# Tuning a minibinder, swap by swap

The target is a polymerase nucleotidyl transferase domain-containing protein from the Bacteroidota/Chlorobiota group.

Target sequence: MITPQQENIIRKITHRVRPTLVGIFGSYARGEENESSDLDILIDFEMKVDLLELIGMEQELSELLGIKVDLISLRSVNRSLKPYIESDLIRII

Starting binder: MSMERAIDYFERMARRVEIFKDIGDFSEEFKEDYLRNAEVLAERAIKMGLDERIIRARKRYVLRLGRIYFKNR

Co-folded model of the target and the binder:
């Protein structure tokens, strides 16, 4: 689980791409995380964001949170797996 | 941009290929963006004076991952 302070950091950093969805999935969403777990964040947005810009946000989140972050665009997820990921999803936005 | 940050960018690019092979999609847009940004990142890093040998090796690695997983057409 993440703290409200960590939620605020995620919200603040991701705001620059005007997201329509930001949520946590994977081990952190299920409460199964350990000290080595990556924080899986799902994001969707309408504006165009290139890979280096997305990775830059991922790096910044990792630095501010002290947790290795995987920032995944919803549009990049396999159609067959979207319902599975969304069923675990804890929305921040 | 430091050498540490450049290496981390390349590592995160490779990580996305590993993630997308399992849960993601290699759309034509993603493949083009990946290949282009590998070149852009390397060019930027070398222009800023980072060790060209190291940067080119990292670029070659991420491009190789693309060849393996993008099913080149």

All structures and binding changes here are computational predictions, not laboratory observations.

## 1. Asp33 to Lys and Arg36 to Met

On the binder's second helix, Asp33 rests against the target's Asp50 and Leu51 and hydrogen-bonds to the Leu51 backbone, while Arg36 grazes Asp50. Engineered into the starting binder, our initial reference, these swaps greatly loosen predicted binding. No reliable pose emerges, and neither swap can be blamed individually.

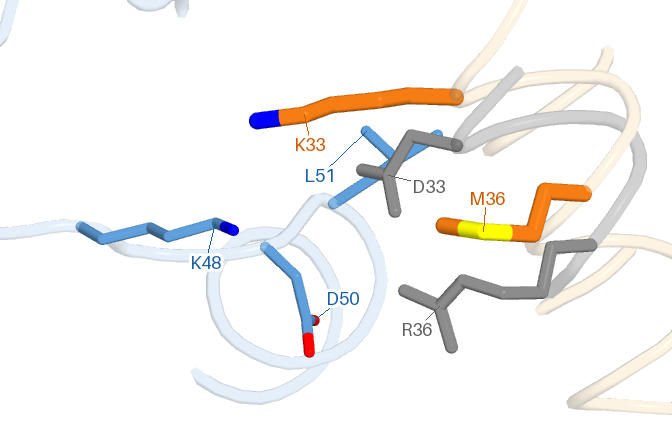
Asp33 to Lys and Arg36 to Met, with old side chains gray, new ones orange, and the target's Lys48, Asp50 and Leu51 blue. Only one of the repeated predictions is pictured each time, with dashes for its possible hydrogen bonds; only those that persist from model to model count as bonds in the text.

## 2. Arg16 to His

Arg16, on the binder's first helix, lies against the target's Leu51, Leu54 and Ile55, forms a salt bridge with Glu58 and hydrogen-bonds to the Leu71 backbone. With His installed, the design is predicted to be an equivalent binder, so the reference stays. His hydrogen-bonds to Glu58, and the binder's Asp25 gains a hydrogen bond to target Asn78, perhaps offsetting the lost packing.

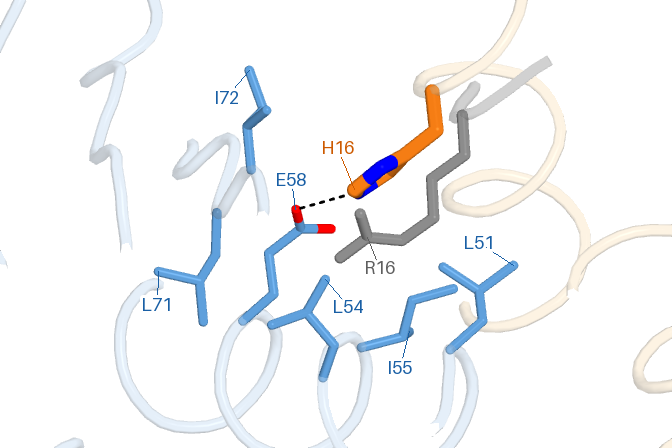
Arg16 to His among the target's Leu51, Ile55, Glu58 and Leu71.

## 3. Ile19 to Lys

The binder's Ile19, a turn further along, touches the target's Asp70 and Ile72. Against the reference, predicted binding is a tie, and Ile stays. Lys trades that packing for salt bridges with target Asp40 and Asp70, while binder Arg15 loses its bridge to target Asp38. Gains and losses may cancel.

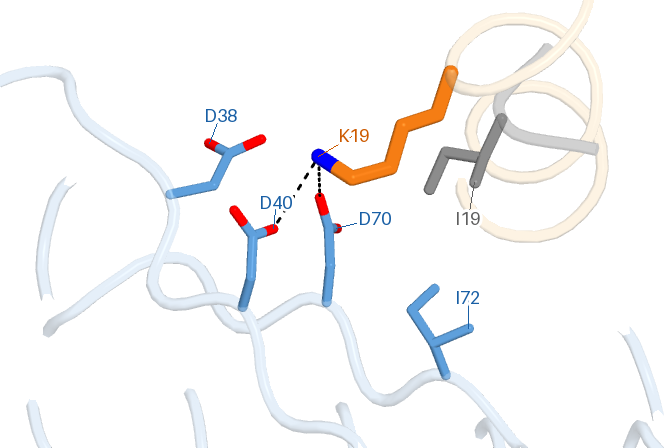
Ile19 to Lys beside the target's Asp38, Asp40, Asp70 and Ile72.

## 4. Arg12 to His

From the first helix, the binder's Arg12 stretches along the target's Ile55, Glu58 and Gln59, pairing with Glu58's charge and hydrogen-bonding to Ser62 and the Val69 backbone. The swap sharply weakens predicted binding and is dropped. There is no trustworthy pose, but His, shorter and mostly uncharged, probably cannot span this network.

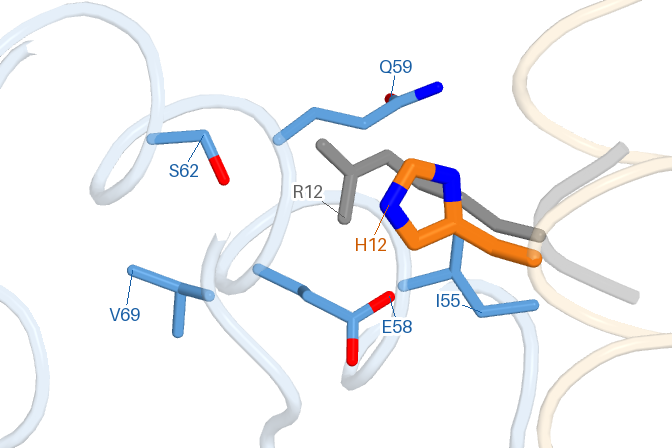
Arg12 to His near the target's Glu58, Gln59, Ser62 and Val69.

## 5. Arg16 to Val

Val replaces the binder's Arg16, which links the target's Leu51 patch to Glu58. With Val installed, the design is predicted to be a far inferior binder and is discarded. No dependable pose appears. Since His is tolerated, the position likely needs a polar group that reaches Glu58, which Val lacks.

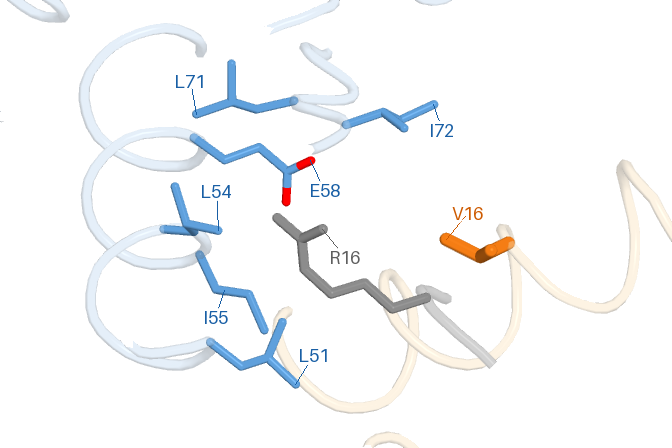
Arg16 to Val among the target's Leu51, Leu54, Ile55 and Glu58.

## 6. Asn37 to Ser

Asn37, on the binder's second helix, leans on the target's Leu52. In predicted binding, the advantage goes to the variant, which becomes the reference. Ser touches both Leu51 and Leu52, suggesting that a smaller side chain fits more comfortably against these leucines.

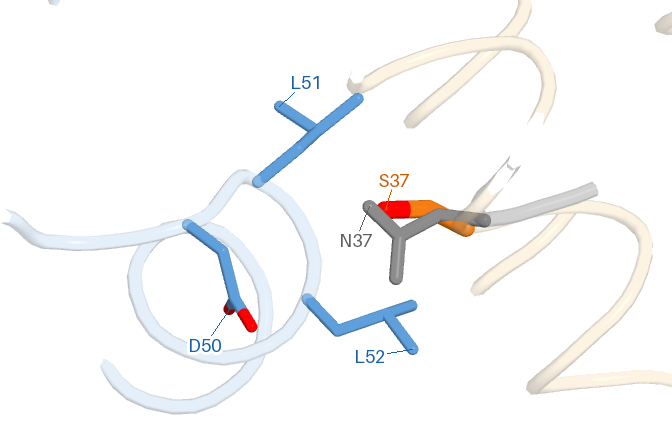
Asn37 to Ser beside the target's Asp50, Leu51 and Leu52.

## 7. Arg5 to Lys

Early in the first helix, the binder's Arg5 hydrogen-bonds to the target's Gln59 and forms a salt bridge with Glu63. Built into the reference, Lys tightens predicted binding and is kept. It retains the bridge and a backbone hydrogen bond to Gln59, while its side chain now rests against that residue. The slimmer cation may fit better, though the contacts give no clear reason.

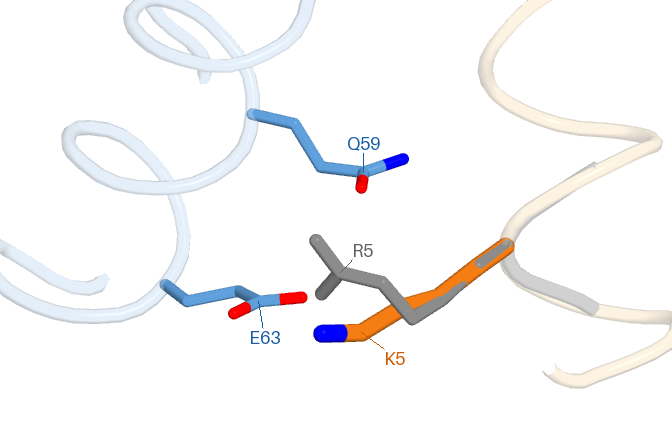
Arg5 to Lys near the target's Gln59 and Glu63.

## 8. Tyr9 to Leu and Ile23 to Ala

On the first helix, binder Tyr9 covers the target's Leu52, Ile55, Gly56 and Gln59. Binder Ile23 touches target Leu81 and shares a backbone hydrogen bond with Asn78. With both swaps installed, the design is expected to bind about equally well, and neither is kept.

Leu reaches only Ile55 and Gln59, and Ala sits against Asn78. Binder Ile19 also loses its packing, but a new hydrogen bond from Ser37 to the target's Leu52 backbone may help compensate.

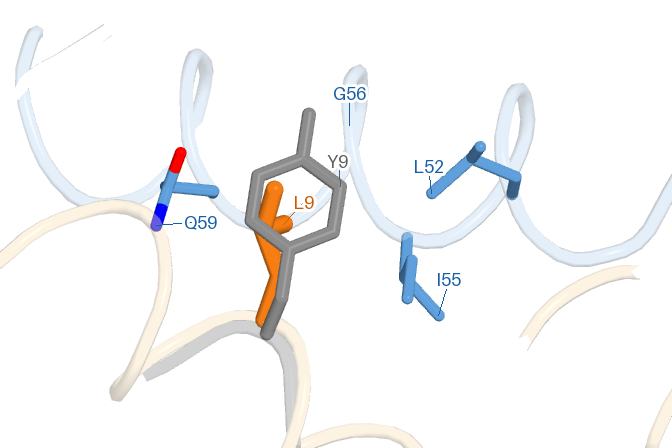
Tyr9 to Leu against the target's Leu52, Ile55, Gly56 and Gln59.

## 9. Arg16 to His and Asp25 to Gly

Binder Arg16 contacts the target's Leu51, Leu54, Glu58 and Leu71. Asp25, in the following binder loop, bonds backbone to backbone with target Ser76. The predicted advantage lies with the variant, and both swaps carry forward.

His hydrogen-bonds to target Glu58 and nestles against Leu51 and Ile72. Gly makes little contact, but binder Ser27 takes up backbone bonding with Ser76. Since His alone was neutral earlier, a more flexible loop may be helping, alone or together with His.

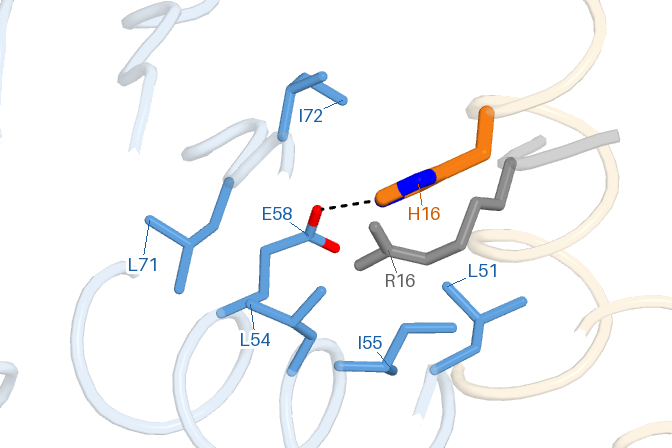
Arg16 to His with the target's Leu51, Glu58 and Ile72.

## 10. Ile23 to Leu

At the end of the first helix, binder Ile23 now touches the target's Ile85. Swapping in Leu preserves predicted binding, and the reference stands. Leu also meets Ile85, so either hydrophobic shape seems adequate.

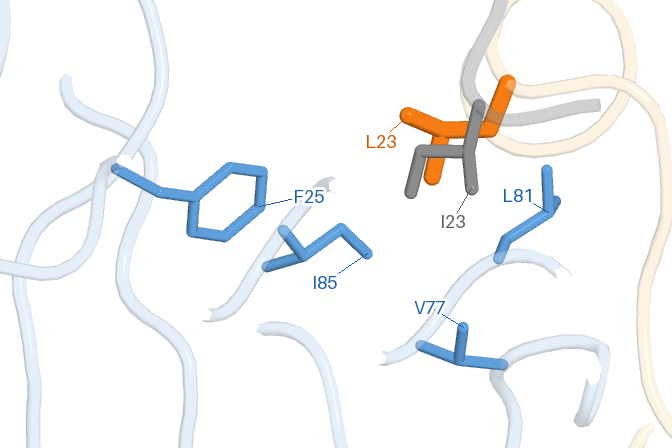
Ile23 to Leu near the target's Phe25, Val77, Leu81 and Ile85.

## 11. Gly25 to Asp and Ser37 to Ala

Binder Gly25 skims the target around Ser76 and Asn78, while binder Ser37 meets the target's Leu51 and Leu52. With these swaps installed, the design is predicted to be an inferior binder and is set aside.

Ala keeps the leucine contacts. Asp hydrogen-bonds to Ser76 and Asn78, but binder Ser27 loses its bonds to the backbone of target Arg75 and Ser76. That hints at the loop, though Ala may contribute too.

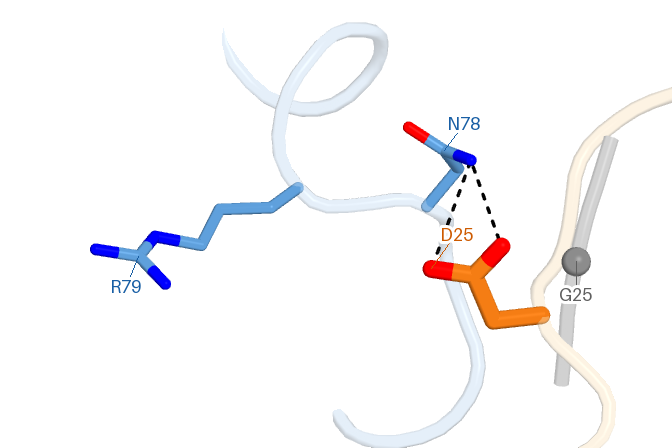
Gly25 to Asp near the target's Asn78 and Arg79, with the old binder overlaid on the new pose.

## 12. Asp33 to Ser

Binder Asp33 still sits against the target's Asp50 and Leu51, bonding to the latter's backbone. Here predicted binding favors the reference. Ser keeps the hydrogen bond but loses the packing. Leu51 begins a target helix, where exposed backbone NH groups welcome negative charge, so Asp may offer both better reach and better electrostatics.

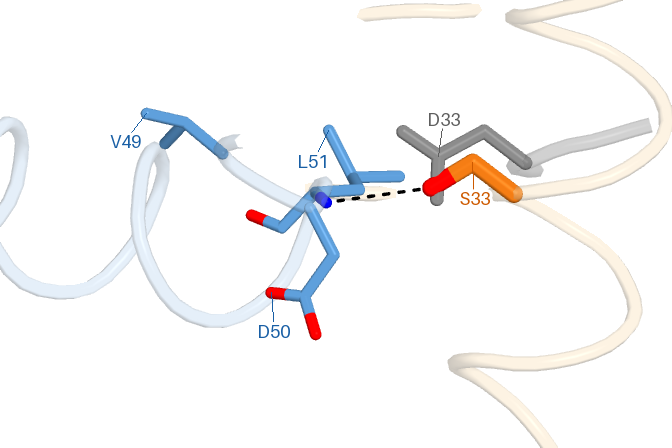
Asp33 to Ser beside the target's Val49, Asp50 and Leu51.

## 13. Phe20 to Ile

Late in the first helix, binder Phe20 presses on the target's Ile72, Ser76 and Val77. Engineered into the reference, Ile tightens predicted binding and is adopted. It holds Ile72 and Ser76, while binder Ile23 gains contact with target Phe25 and Val77, and binder Gly25 forms a backbone hydrogen bond with target Asn78. Removing the bulky ring probably lets these neighbors settle closer.

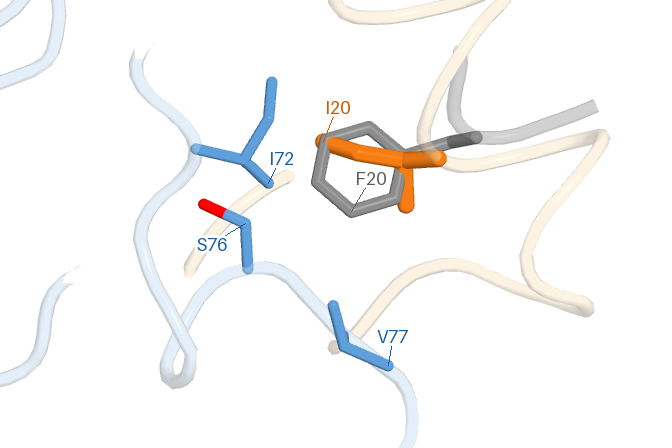
Phe20 to Ile against the target's Ile72, Ser76 and Val77.

## 14. Gly66 to Ala

Gly66, on the binder's third helix, has no lasting target contact. With Ala installed, the design is predicted to be an equivalent binder, and Gly stays. Ala generally favors helices, but it too sits away from the target.

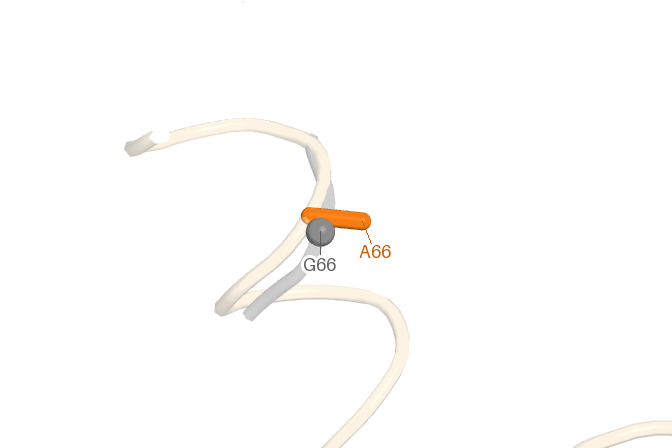
Gly66 to Ala, with no target residue close enough to draw.

## 15. Arg36 to Gln

On the second helix, binder Arg36 has no consistent partner on the target. The predicted comparison is a tie, leaving the reference unchanged. Gln finds no partner either, suggesting that this charge is dispensable.

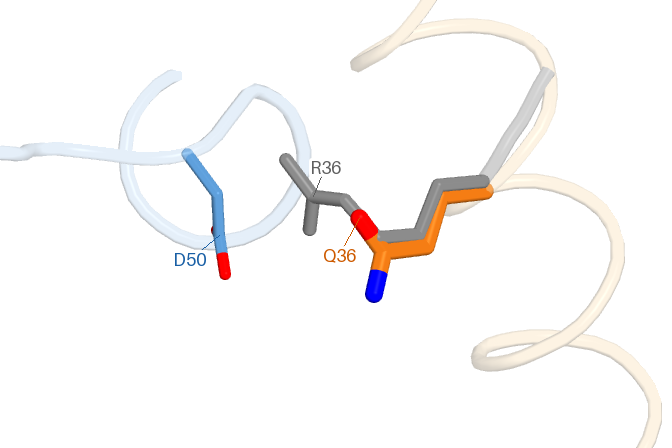
Arg36 to Gln near the target's Asp50.

## 16. Arg36 to Met

The same unengaged binder arginine becomes hydrophobic. The swap preserves predicted binding and is not retained. Met also makes no stable contact. This points to Asp33 to Lys as the likely problem in design 1, although the reference has since changed.

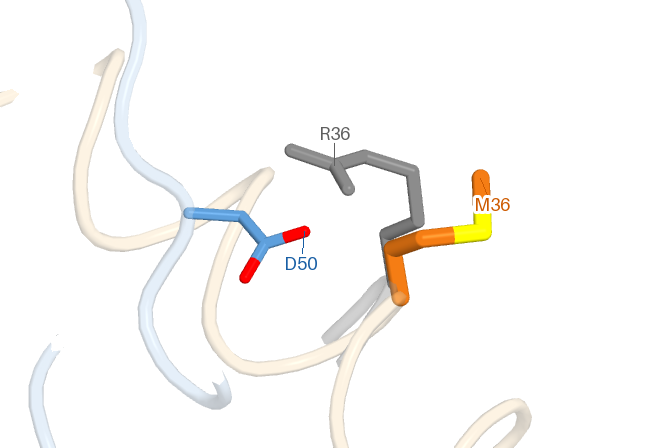
Arg36 to Met near the target's Asp50.

## 17. Phe26 to Leu and Glu29 to Gln

The binder's loop residue Phe26 brushes the target's Ser76, Val77 and Asn78, while its second-helix Glu29 lies against target Arg75. With both swaps installed, the design is expected to bind comparably, so the reference holds. Both new side chains make only glancing contact, suggesting that these positions are peripheral.

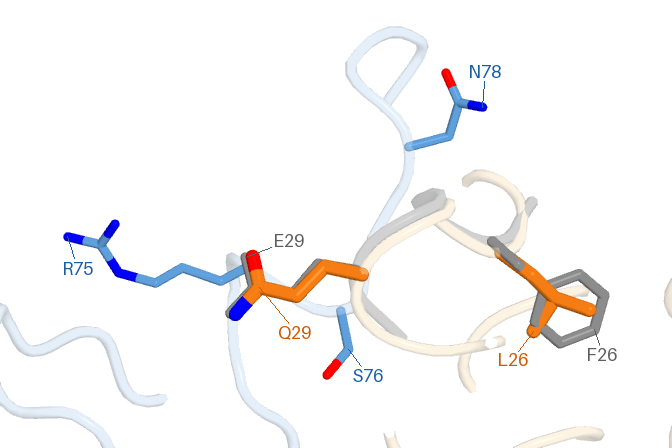
Phe26 to Leu and Glu29 to Gln near the target's Arg75, Ser76 and Asn78.

## What this target wants

The best overall is design 13, predicted to bind far better than the start, with a confidently modelled interface. It carries Arg5 to Lys, Arg16 to His, Phe20 to Ile, Asp25 to Gly and Asn37 to Ser.

Final binder: MSMEKAIDYFERMARHVEIIKDIGGFSEEFKEDYLRSAEVLAERAIKMGLDERIIRARKRYVLRLGRIYFKNR

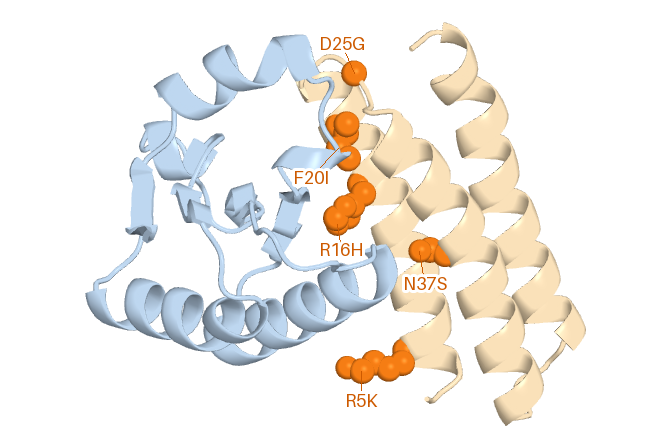
The final complex, with the target pale blue, the binder pale orange and changed side chains as orange spheres.

The predictions favor a first helix that answers the target's acidic residues: Lys5 for Glu63, a long cationic Arg12 for Glu58, and His or Arg at 16 to reach that same glutamate. Hydrophobic binder residues cover the target's Leu51, Leu52 and Ile55, though Met13, Phe30, Tyr34, Val40 and Leu41 remain untested.

They also favor a binder with Ile rather than Phe at 20, Asp at 33 and a small Ser at 37. Gly25, adopted alongside His16, appears to help the binder's Ser27 reach the target backbone. Binder positions 19, 23 and 36 are more forgiving. The swaps to avoid, by these predictions, are His at 12, Val at 16, and Ser or probably Lys at 33.